# Designing a nanobody against UPF0235 protein CA12_25250

The target is the bacterial UPF0235 protein CA12_25250.

Target sequence: MTAAPAATLTVKVVPGASRSAVVGWLGEALKVRVAAPPERGKANAAVLALLAEALGVPQQAVTLAAGPTSPRKTIRVEGLSNTEVRRRLGG

Starting nanobody, numbered sequentially along the chain: QVQLQESGGGLVQAGGSLRLSCAASGTISSIYRMGWYRQAPGKERELVAGITNIGRTKYADSVKGRFTISRDNAKNTVYLQMNSLKPEDTAVYYCAVALEVTLGGSDDYDYWGQGTQVTVSS

The predicted pose of the binder on its target:
């Protein structure tokens, strides 16, 4: 048996937007806008939901690995390789 | 700057089939999600089906197994194959597109077509 694939990616978050959306890659970081206010927790939940939607994976497959209070966050994705994450996000 | 042109609506007997098409034109770099909504008289507009640029689909429960959404990314065109039509499917059907990757609520669509009438007689 092989281990299930997993990926990580860096996300740069702009909170307080009119709607949540993926903006695109800025170098090695994925830029996202989120509608939630900048308060910790609400913005993080919006980022996780947006990435689960964008990648087509269950919500529980996307978790915050680092940066809970930082606009620069590390996200872990279960079930996809780094290459597949890049492909699905246009990278 | 995006125009949507629906076609394929009309009158059909219950049990019949129709295929809707919607082509997007204009200044387009990419389209993330294309979808079909419908509105019957006196009712709120509701999602029928949606499809993302990588082919993930979503259907309203009332149409699962009867309707199939597909898209041609090269032509920026979305299709809705409607089989086993029922009088309850009678509505104006609207094409909608979203350019950005969003969560997919009705407020996330950027452009809407003018609609095409589908009438299913008993």
């Amino acid at each position: 048996m092989t281990a299930a694939p997993a990926a990580t990616l860096t996300v740069k978050v702009v909170p307080g937007a009119s709607r949540s959306a993926v903006v695109g890659w800025l170098g090695e970081a994925l830029k996202v806008r989120v509608a939630a206010p900048p308060e910790r927790g609400k913005a993080n939940a919006a980022v996780l939901a947006l990435l689960a939607e964008a990648l087509g994976v269950p919500q529980q497959a996307v978790t915050l690995a680092a940066g809970p209070t930082s606009p620069r966050k590390t996200i872990r994705v279960e079930g996809l390789s780094n290459t597949e994450v890049r492909r699905r996000l246009g990278g | 700057q995006v125009q949507l042109q629906e076609s394929g609506g009309g009158l059909v007997q219950a049990g019949g089939s129709l295929r809707l098409s919607c082509a997007a034109s204009g200044t387009i770099s990419s389209i993330y999600r294309m979808g079909w909504y419908r509105q019957a008289p006196g009712k709120e507009r509701e999602l029928v089906a949606g499809i993302t640029n990588i082919g993930r689909t979503k259907y309203a429960d009332s149409v699962k197994g009867r309707f199939t959404i597909s898209r041609d990314n090269a032509k920026n065109t979305v299709y809705l194959q409607m089989n086993s039509l029922k009088p309850e499917d009678t509505a104006v059907y609207y094409c909608a597109v979203a350019l950005e990757v969003t969560l997919g609520g009705s407020d996330d669509y950027d452009y809407w077509g003018q609609g095409t009438q589908v009438t299913v007689s008993s």

All structures and mutation effects here are inferred from computational predictions rather than measured.

## The binder's CDR loops

Q: What does p.Glu100His in CDR3 do to the starting design?

A: The modelled interaction gets weaker, so the start remains the running best. An acidic side chain gives way to a mostly neutral ring, but neither version has a reliable position on the target, so contacts cannot explain the result.

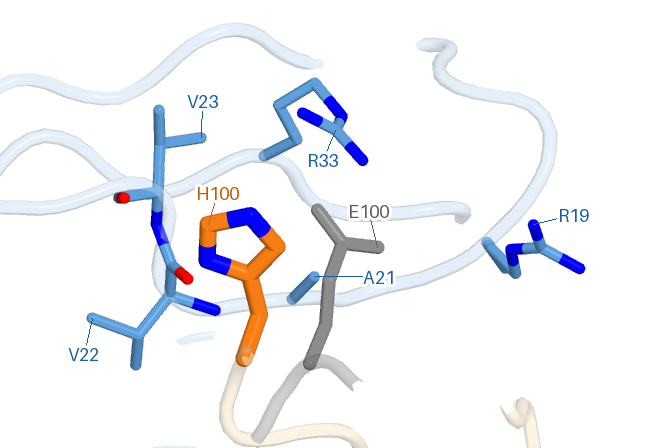
The p.Glu100His site, with the old side chain in gray, the new one in orange, and target Arg19, Ala21, Val22, Val23 and Arg33 in blue. Here and below, any dashes link polar atoms that lie close in one sampled model; the description keeps to bonds found in a majority of the models.

Q: How does the neighbouring mutation p.Val101Leu fare?

A: It is predicted to be damaging and is dropped. Leucine is hydrophobic like valine but reaches further. With the binder's placement uncertain before and after, the cause is unclear.

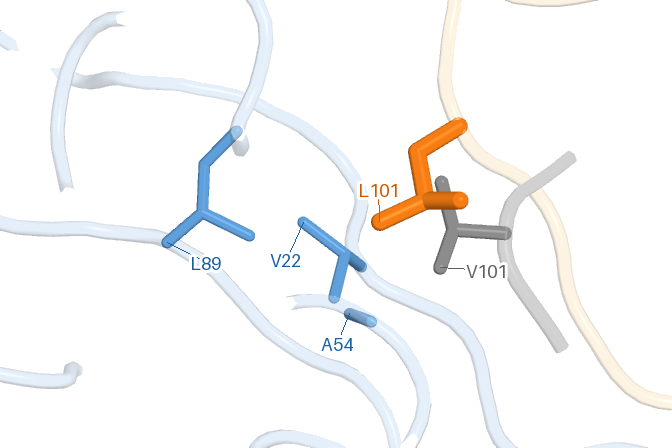
The p.Val101Leu site with target Val22, Ala54 and Leu89.

Q: What about p.Arg56Gln + p.Thr102Asp, in CDR2 and CDR3?

A: Predicted binding is weaker, and neither mutation is kept. Both make the binder more negative, but there is still no dependable docking arrangement in which to interpret them.

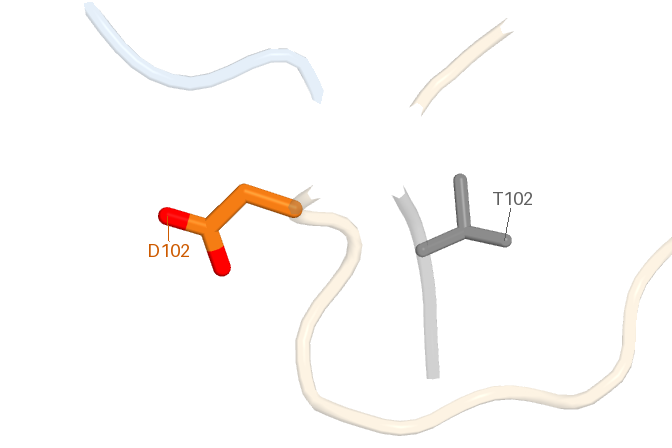
The p.Thr102Asp site, with the old binder overlaid on the new pose and no target residue near enough to draw.

Q: What happens with p.Ser30Phe in CDR1?

A: The modelled interaction gets stronger, and this design becomes the running best. The binder now takes up a defined position, with its Phe30 against Leu89 in a target helix. Replacing a small polar side chain with an aromatic ring probably supplies a hydrophobic anchor.

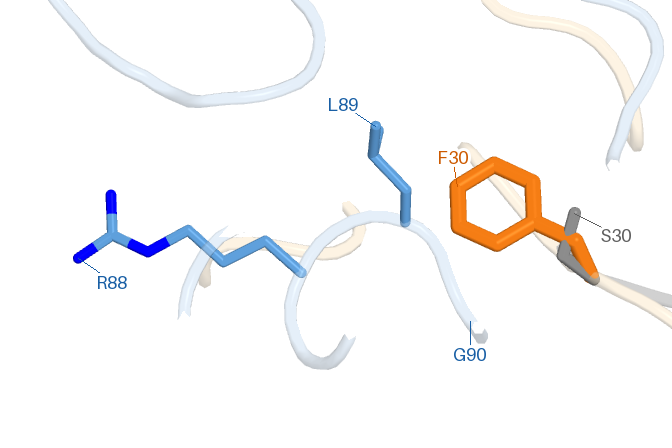
The p.Ser30Phe site with target Arg88, Leu89 and Gly90, the old binder overlaid on the new pose.

## Along the target's Arg19 to Trp25 segment

Q: With Phe30 in place, what comes of p.Glu100His + p.Asp107Tyr + p.Asp108Pro in CDR3?

A: The combination is predicted to stabilize the complex, and all three mutations carry forward. Binder Glu100 and Asp108 give up salt bridges to target Arg33 and Arg19, respectively. Instead, His100 rests against target Arg19 and Ala21, and Pro108 against Arg19. Binder position 107 makes no consistent contact in either form.

Elsewhere, binder Ser29 gains a hydrogen bond to the backbone of target Val23, and Phe30 reaches target Val22. Binder Val101 leaves target Val22 and Ala54 for Leu50, losing a backbone hydrogen bond. This resettling may outweigh the lost salt bridges, but no single mutation can take the credit, and His100 alone is unfavorable in the starting design.

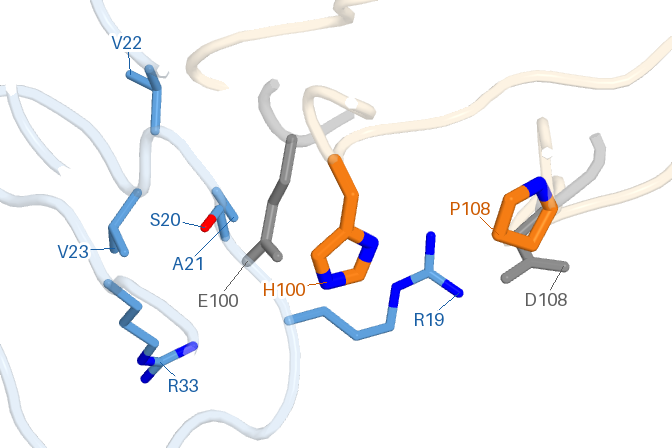
The p.Glu100His + p.Asp108Pro sites with target Arg19 through Val23 and Arg33.

Q: How does the running best respond to p.Ser29Glu in CDR1?

A: Predicted binding is much weaker, so serine stays. Its hydrogen bond to the backbone of target Val23 is lost, and the binder no longer docks convincingly. Unlike serine, charged glutamate cannot donate a side-chain hydrogen bond, which may make it a poor partner for this strand.

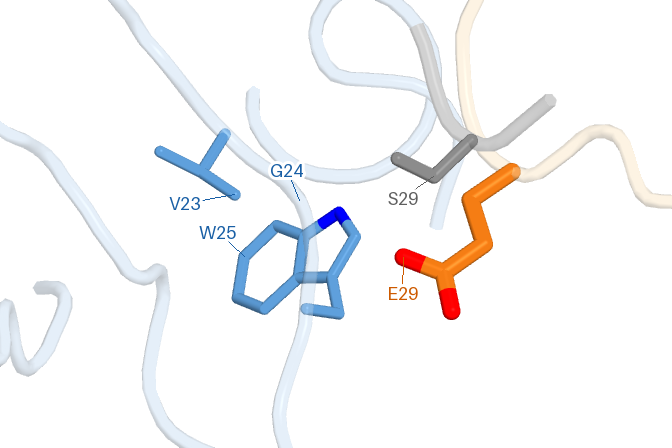
The p.Ser29Glu site with target Val23, Gly24 and Trp25.

Q: What is the effect of p.Ser29Gln + p.His100Thr?

A: The pair is predicted to be advantageous and enters the running best. In place of serine's bond to target Val23, binder Gln29 lies against Gly24 and hydrogen-bonds to the backbone of Trp25. Glutamine is about as long as glutamate, but its neutral amide can donate hydrogen bonds, plausibly explaining the contrast. In CDR3, Thr100 keeps histidine's contact with target Arg19 but not with Ala21. This design alone cannot separate the two contributions.

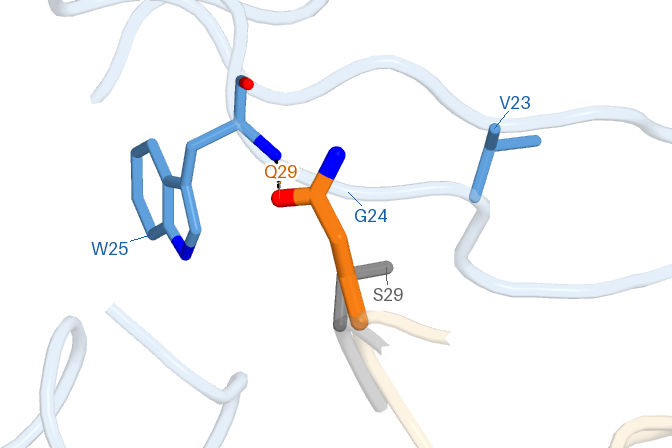
The p.Ser29Gln site with target Val23, Gly24 and Trp25.

Q: What does p.Pro108Trp do in CDR3?

A: It is predicted to strengthen binding and is retained. By this stage binder Pro108 has no persistent contact with the target, whereas Trp108 lies against Arg19 in a target loop. A broad aromatic ring suits arginine's flat, positive end and aliphatic stem, which probably accounts for the gain.

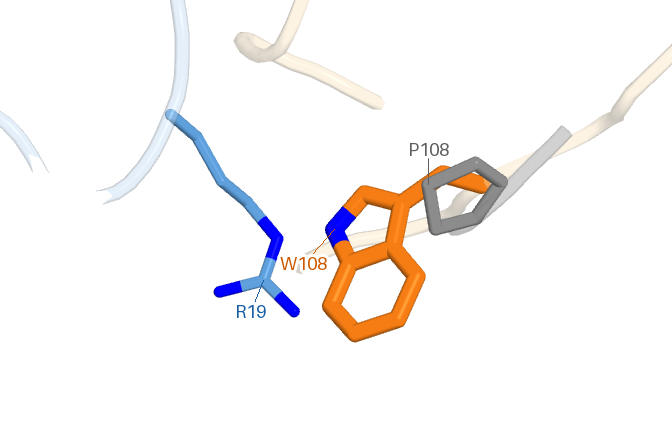
The p.Pro108Trp site with target Arg19.

Q: Where does p.Val101Gln, also in CDR3, lead?

A: The modelled interaction gets far weaker, and valine remains. Binder Val101 forms a backbone-to-backbone hydrogen bond with target Ser20 and nestles against Leu50 and Glu53. Gln101 bonds instead to the backbone of target Val22 and touches Val22, Glu53 and Ala54.

The shift spreads: binder Phe30 exchanges target Val22 for Arg88 and Gly90, and binder Tyr32 loses its hold on target Glu53. A new salt bridge from the binder's own Arg33 to that glutamate does not compensate. Together with the earlier leucine result, this suggests that position 101 needs to be compact as well as nonpolar.

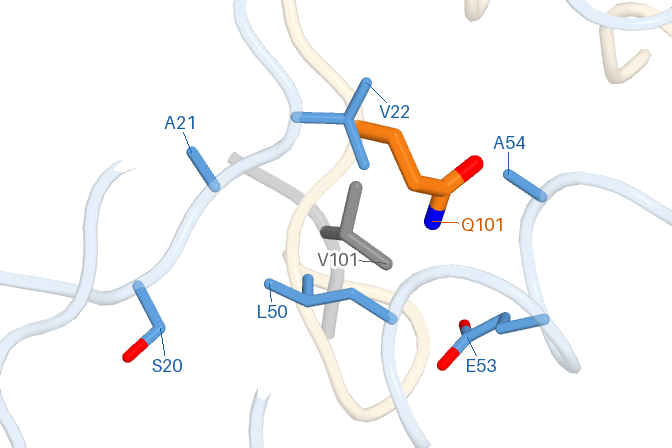
The p.Val101Gln site with target Ser20, Ala21, Val22, Leu50, Glu53 and Ala54.

Q: And the adjacent p.Thr100Ile?

A: This mutation is predicted to weaken binding and is set aside. Both side chains touch target Arg19, and binder Ile54 even gains a contact with target Gly56, so the contacts do not explain the decline. Threonine's smaller, more polar side chain may be more comfortable beside a charged residue.

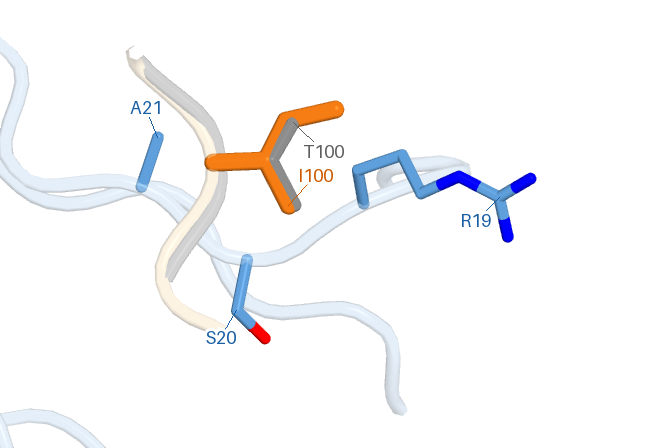
The p.Thr100Ile site with target Arg19, Ser20 and Ala21.

## Around the target's helices

Q: What follows from p.Tyr32Lys + p.Leu99Trp, in CDR1 and CDR3?

A: Together they are predicted to destabilize the complex severely, leaving the running best unchanged. Binder Tyr32 both presses against target Glu53 and hydrogen-bonds to it, while Leu99 only grazes target Ser20 and Ala21. The mutated binder has no trustworthy placement, even though lysine could in principle pair with glutamate. Loss of the tyrosine ring, crowding by tryptophan, or both could be responsible.

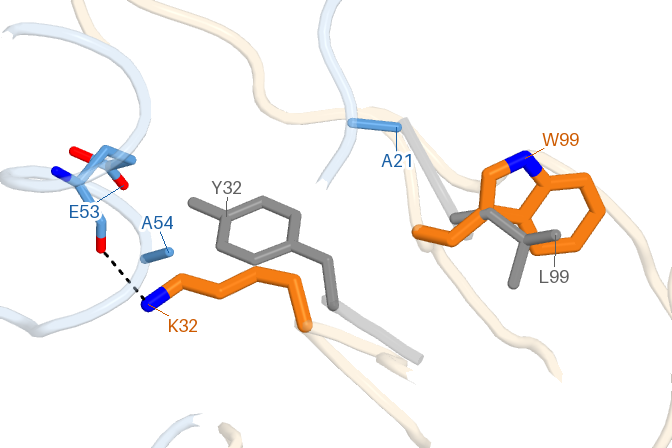
The p.Tyr32Lys + p.Leu99Trp sites with target Ala21, Glu53 and Ala54.

Q: How does a design with p.Asn53Val + p.Ile54Phe + p.Leu103Tyr compare?

A: Its predicted binding is far weaker, and it is discarded. In the running best, Asn53 of CDR2 hydrogen-bonds to the backbones of target Ala54 and Arg88, and binder Ile54 sits against target Leu55 and Arg88. Leu103 of CDR3 meets target Ala49 and Glu53. Valine cannot reproduce asparagine's side-chain bonds, and the new rings may be too bulky, but the resulting pose is too uncertain to tell.

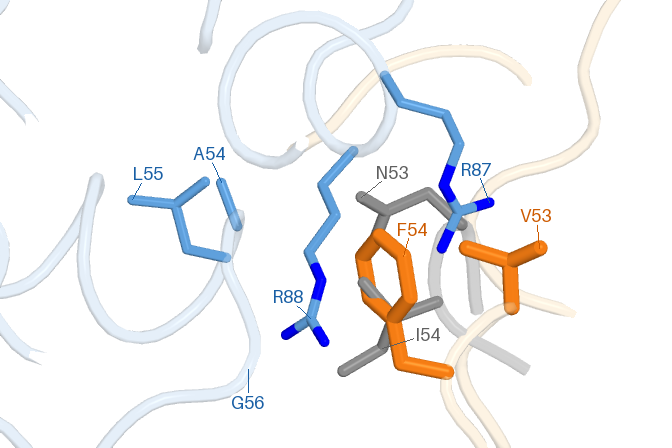
The p.Asn53Val + p.Ile54Phe sites with target Ala54, Leu55, Gly56, Arg87 and Arg88.

Q: What about p.Ile54Asn + p.Leu103Arg, at two of those positions?

A: The modelled interaction gets weaker, so neither is adopted. Binder Asn54 trades isoleucine's packing against target Leu55 and Arg88 for a hydrogen bond to the backbone of target Ala54. Binder Arg103 still touches target Glu53 and bonds to Gln59, but loses Ala49. The added polar contacts apparently do not repay the lost nonpolar packing.

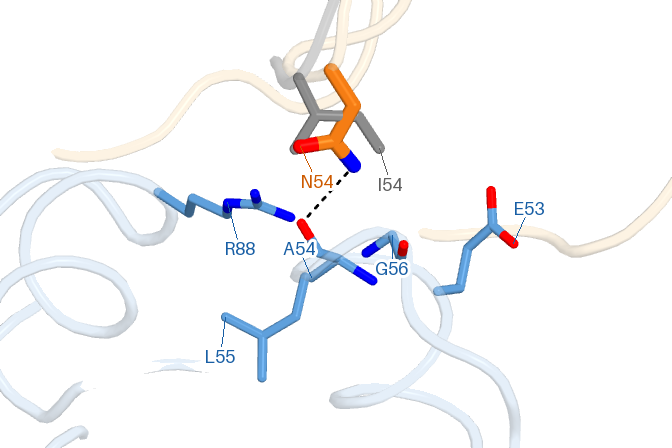
The p.Ile54Asn site with target Glu53 through Gly56 and Arg88.

Q: What happens when p.Tyr32Asn + p.Ile54Gln + p.Arg56Val alters CDR1 and CDR2 together?

A: The set is predicted to be highly damaging and is not carried forward. It removes the binder's Tyr32 hydrogen bond and Arg56 salt bridge to target Glu53, along with the isoleucine that meets target Leu55 and Arg88. No well-defined arrangement remains. The grip on Glu53 probably matters, although the three losses cannot be weighed separately.

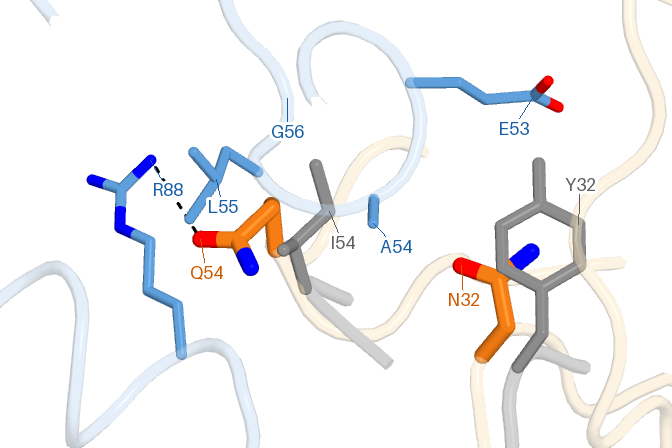
The p.Tyr32Asn + p.Ile54Gln sites with target Glu53 through Gly56 and Arg88.

## CDR1 beside the target's strand

Q: What does p.Phe30Ile do?

A: It is predicted to weaken binding greatly, and phenylalanine stays. Binder Phe30 spans target Val22 in the strand and Leu89 in a helix, whereas Ile30 touches Leu89 and Gly90 but misses Val22.

CDR3 also rearranges. Binder Val101 loses its backbone bond to target Ser20 and picks up Val22 and Ala54. Binder Thr102 replaces Thr100 against target Arg19, and Leu103 leaves target Glu53. Hydrophobicity alone seems insufficient at position 30, where the ring's reach may help seat the whole binder.

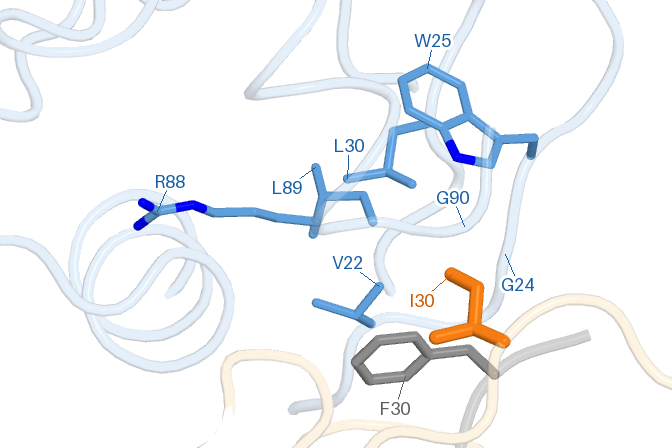
The p.Phe30Ile site with target Val22, Gly24, Trp25, Leu30, Arg88, Leu89 and Gly90.

Q: What is the effect of p.Gln29Ser, which restores the starting residue?

A: Predicted binding is weaker, so glutamine is kept. Binder Ser29 recovers its bond to the backbone of target Val23 but gives up the Trp25 bond and the Gly24 packing. Because only this position changes, the comparison supports a benefit from Gln29 itself, probably through its longer reach along the strand.

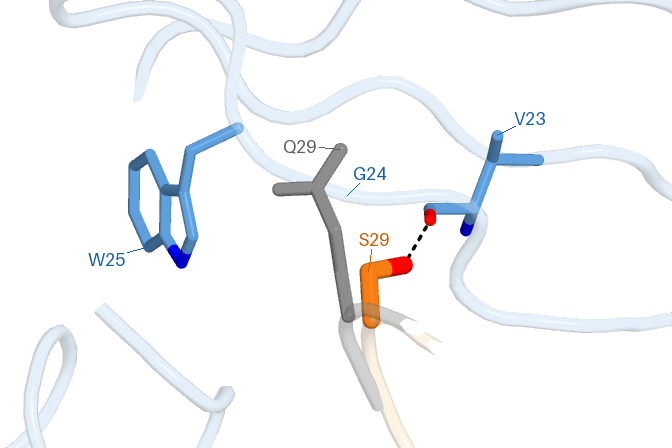
The p.Gln29Ser site with target Val23, Gly24 and Trp25.

## The whole interface

The overall best design differs from the start by p.Ser29Gln + p.Ser30Phe + p.Glu100Thr + p.Asp107Tyr + p.Asp108Trp. Its predicted binding is far stronger than the start's, with moderate confidence in the modelled interface.

Its sequence is: QVQLQESGGGLVQAGGSLRLSCAASGTIQFIYRMGWYRQAPGKERELVAGITNIGRTKYADSVKGRFTISRDNAKNTVYLQMNSLKPEDTAVYYCAVALTVTLGGSYWYDYWGQGTQVTVSS

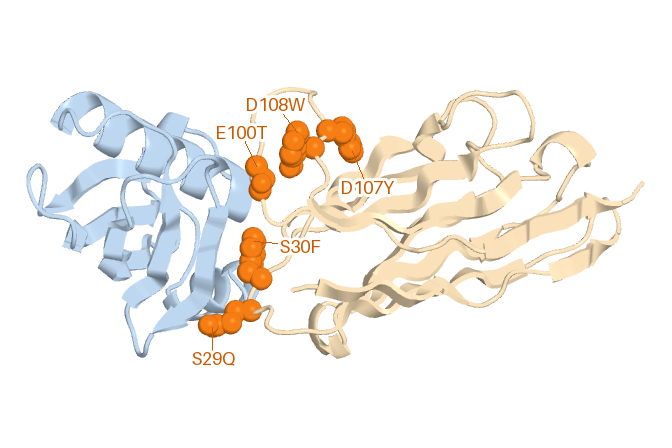
The whole final complex, with the target in pale blue, the binder in pale orange and side chains that differ from the start as orange spheres.

The predictions favor a binder that holds the target's strand and helices together. In CDR1, that means aromatic Phe30 bridging target Val22 and Leu89, and a long, neutral hydrogen-bond donor, Gln29, reaching the backbone of target Trp25. In CDR3, they favor aromatic Trp108 and small, polar Thr100 against target Arg19, with compact Val101 against target Leu50 and Glu53 and its backbone bonded to Ser20. Binder Tyr107 has no demonstrated role.

On the helices, the predictions favor keeping binder Tyr32 and Arg56 as hydrogen-bond and charge partners for target Glu53, Asn53 as an amide bonding to the target backbone, and Ile54 and Leu103 for aliphatic packing. The evidence for these five comes only from combined mutations.

The changes to avoid, by the same predictions, are glutamate or serine at binder position 29, loss of the ring at 30, isoleucine at 100, longer side chains at 101, and trading the nonpolar packing of 54 and 103 for hydrogen bonds.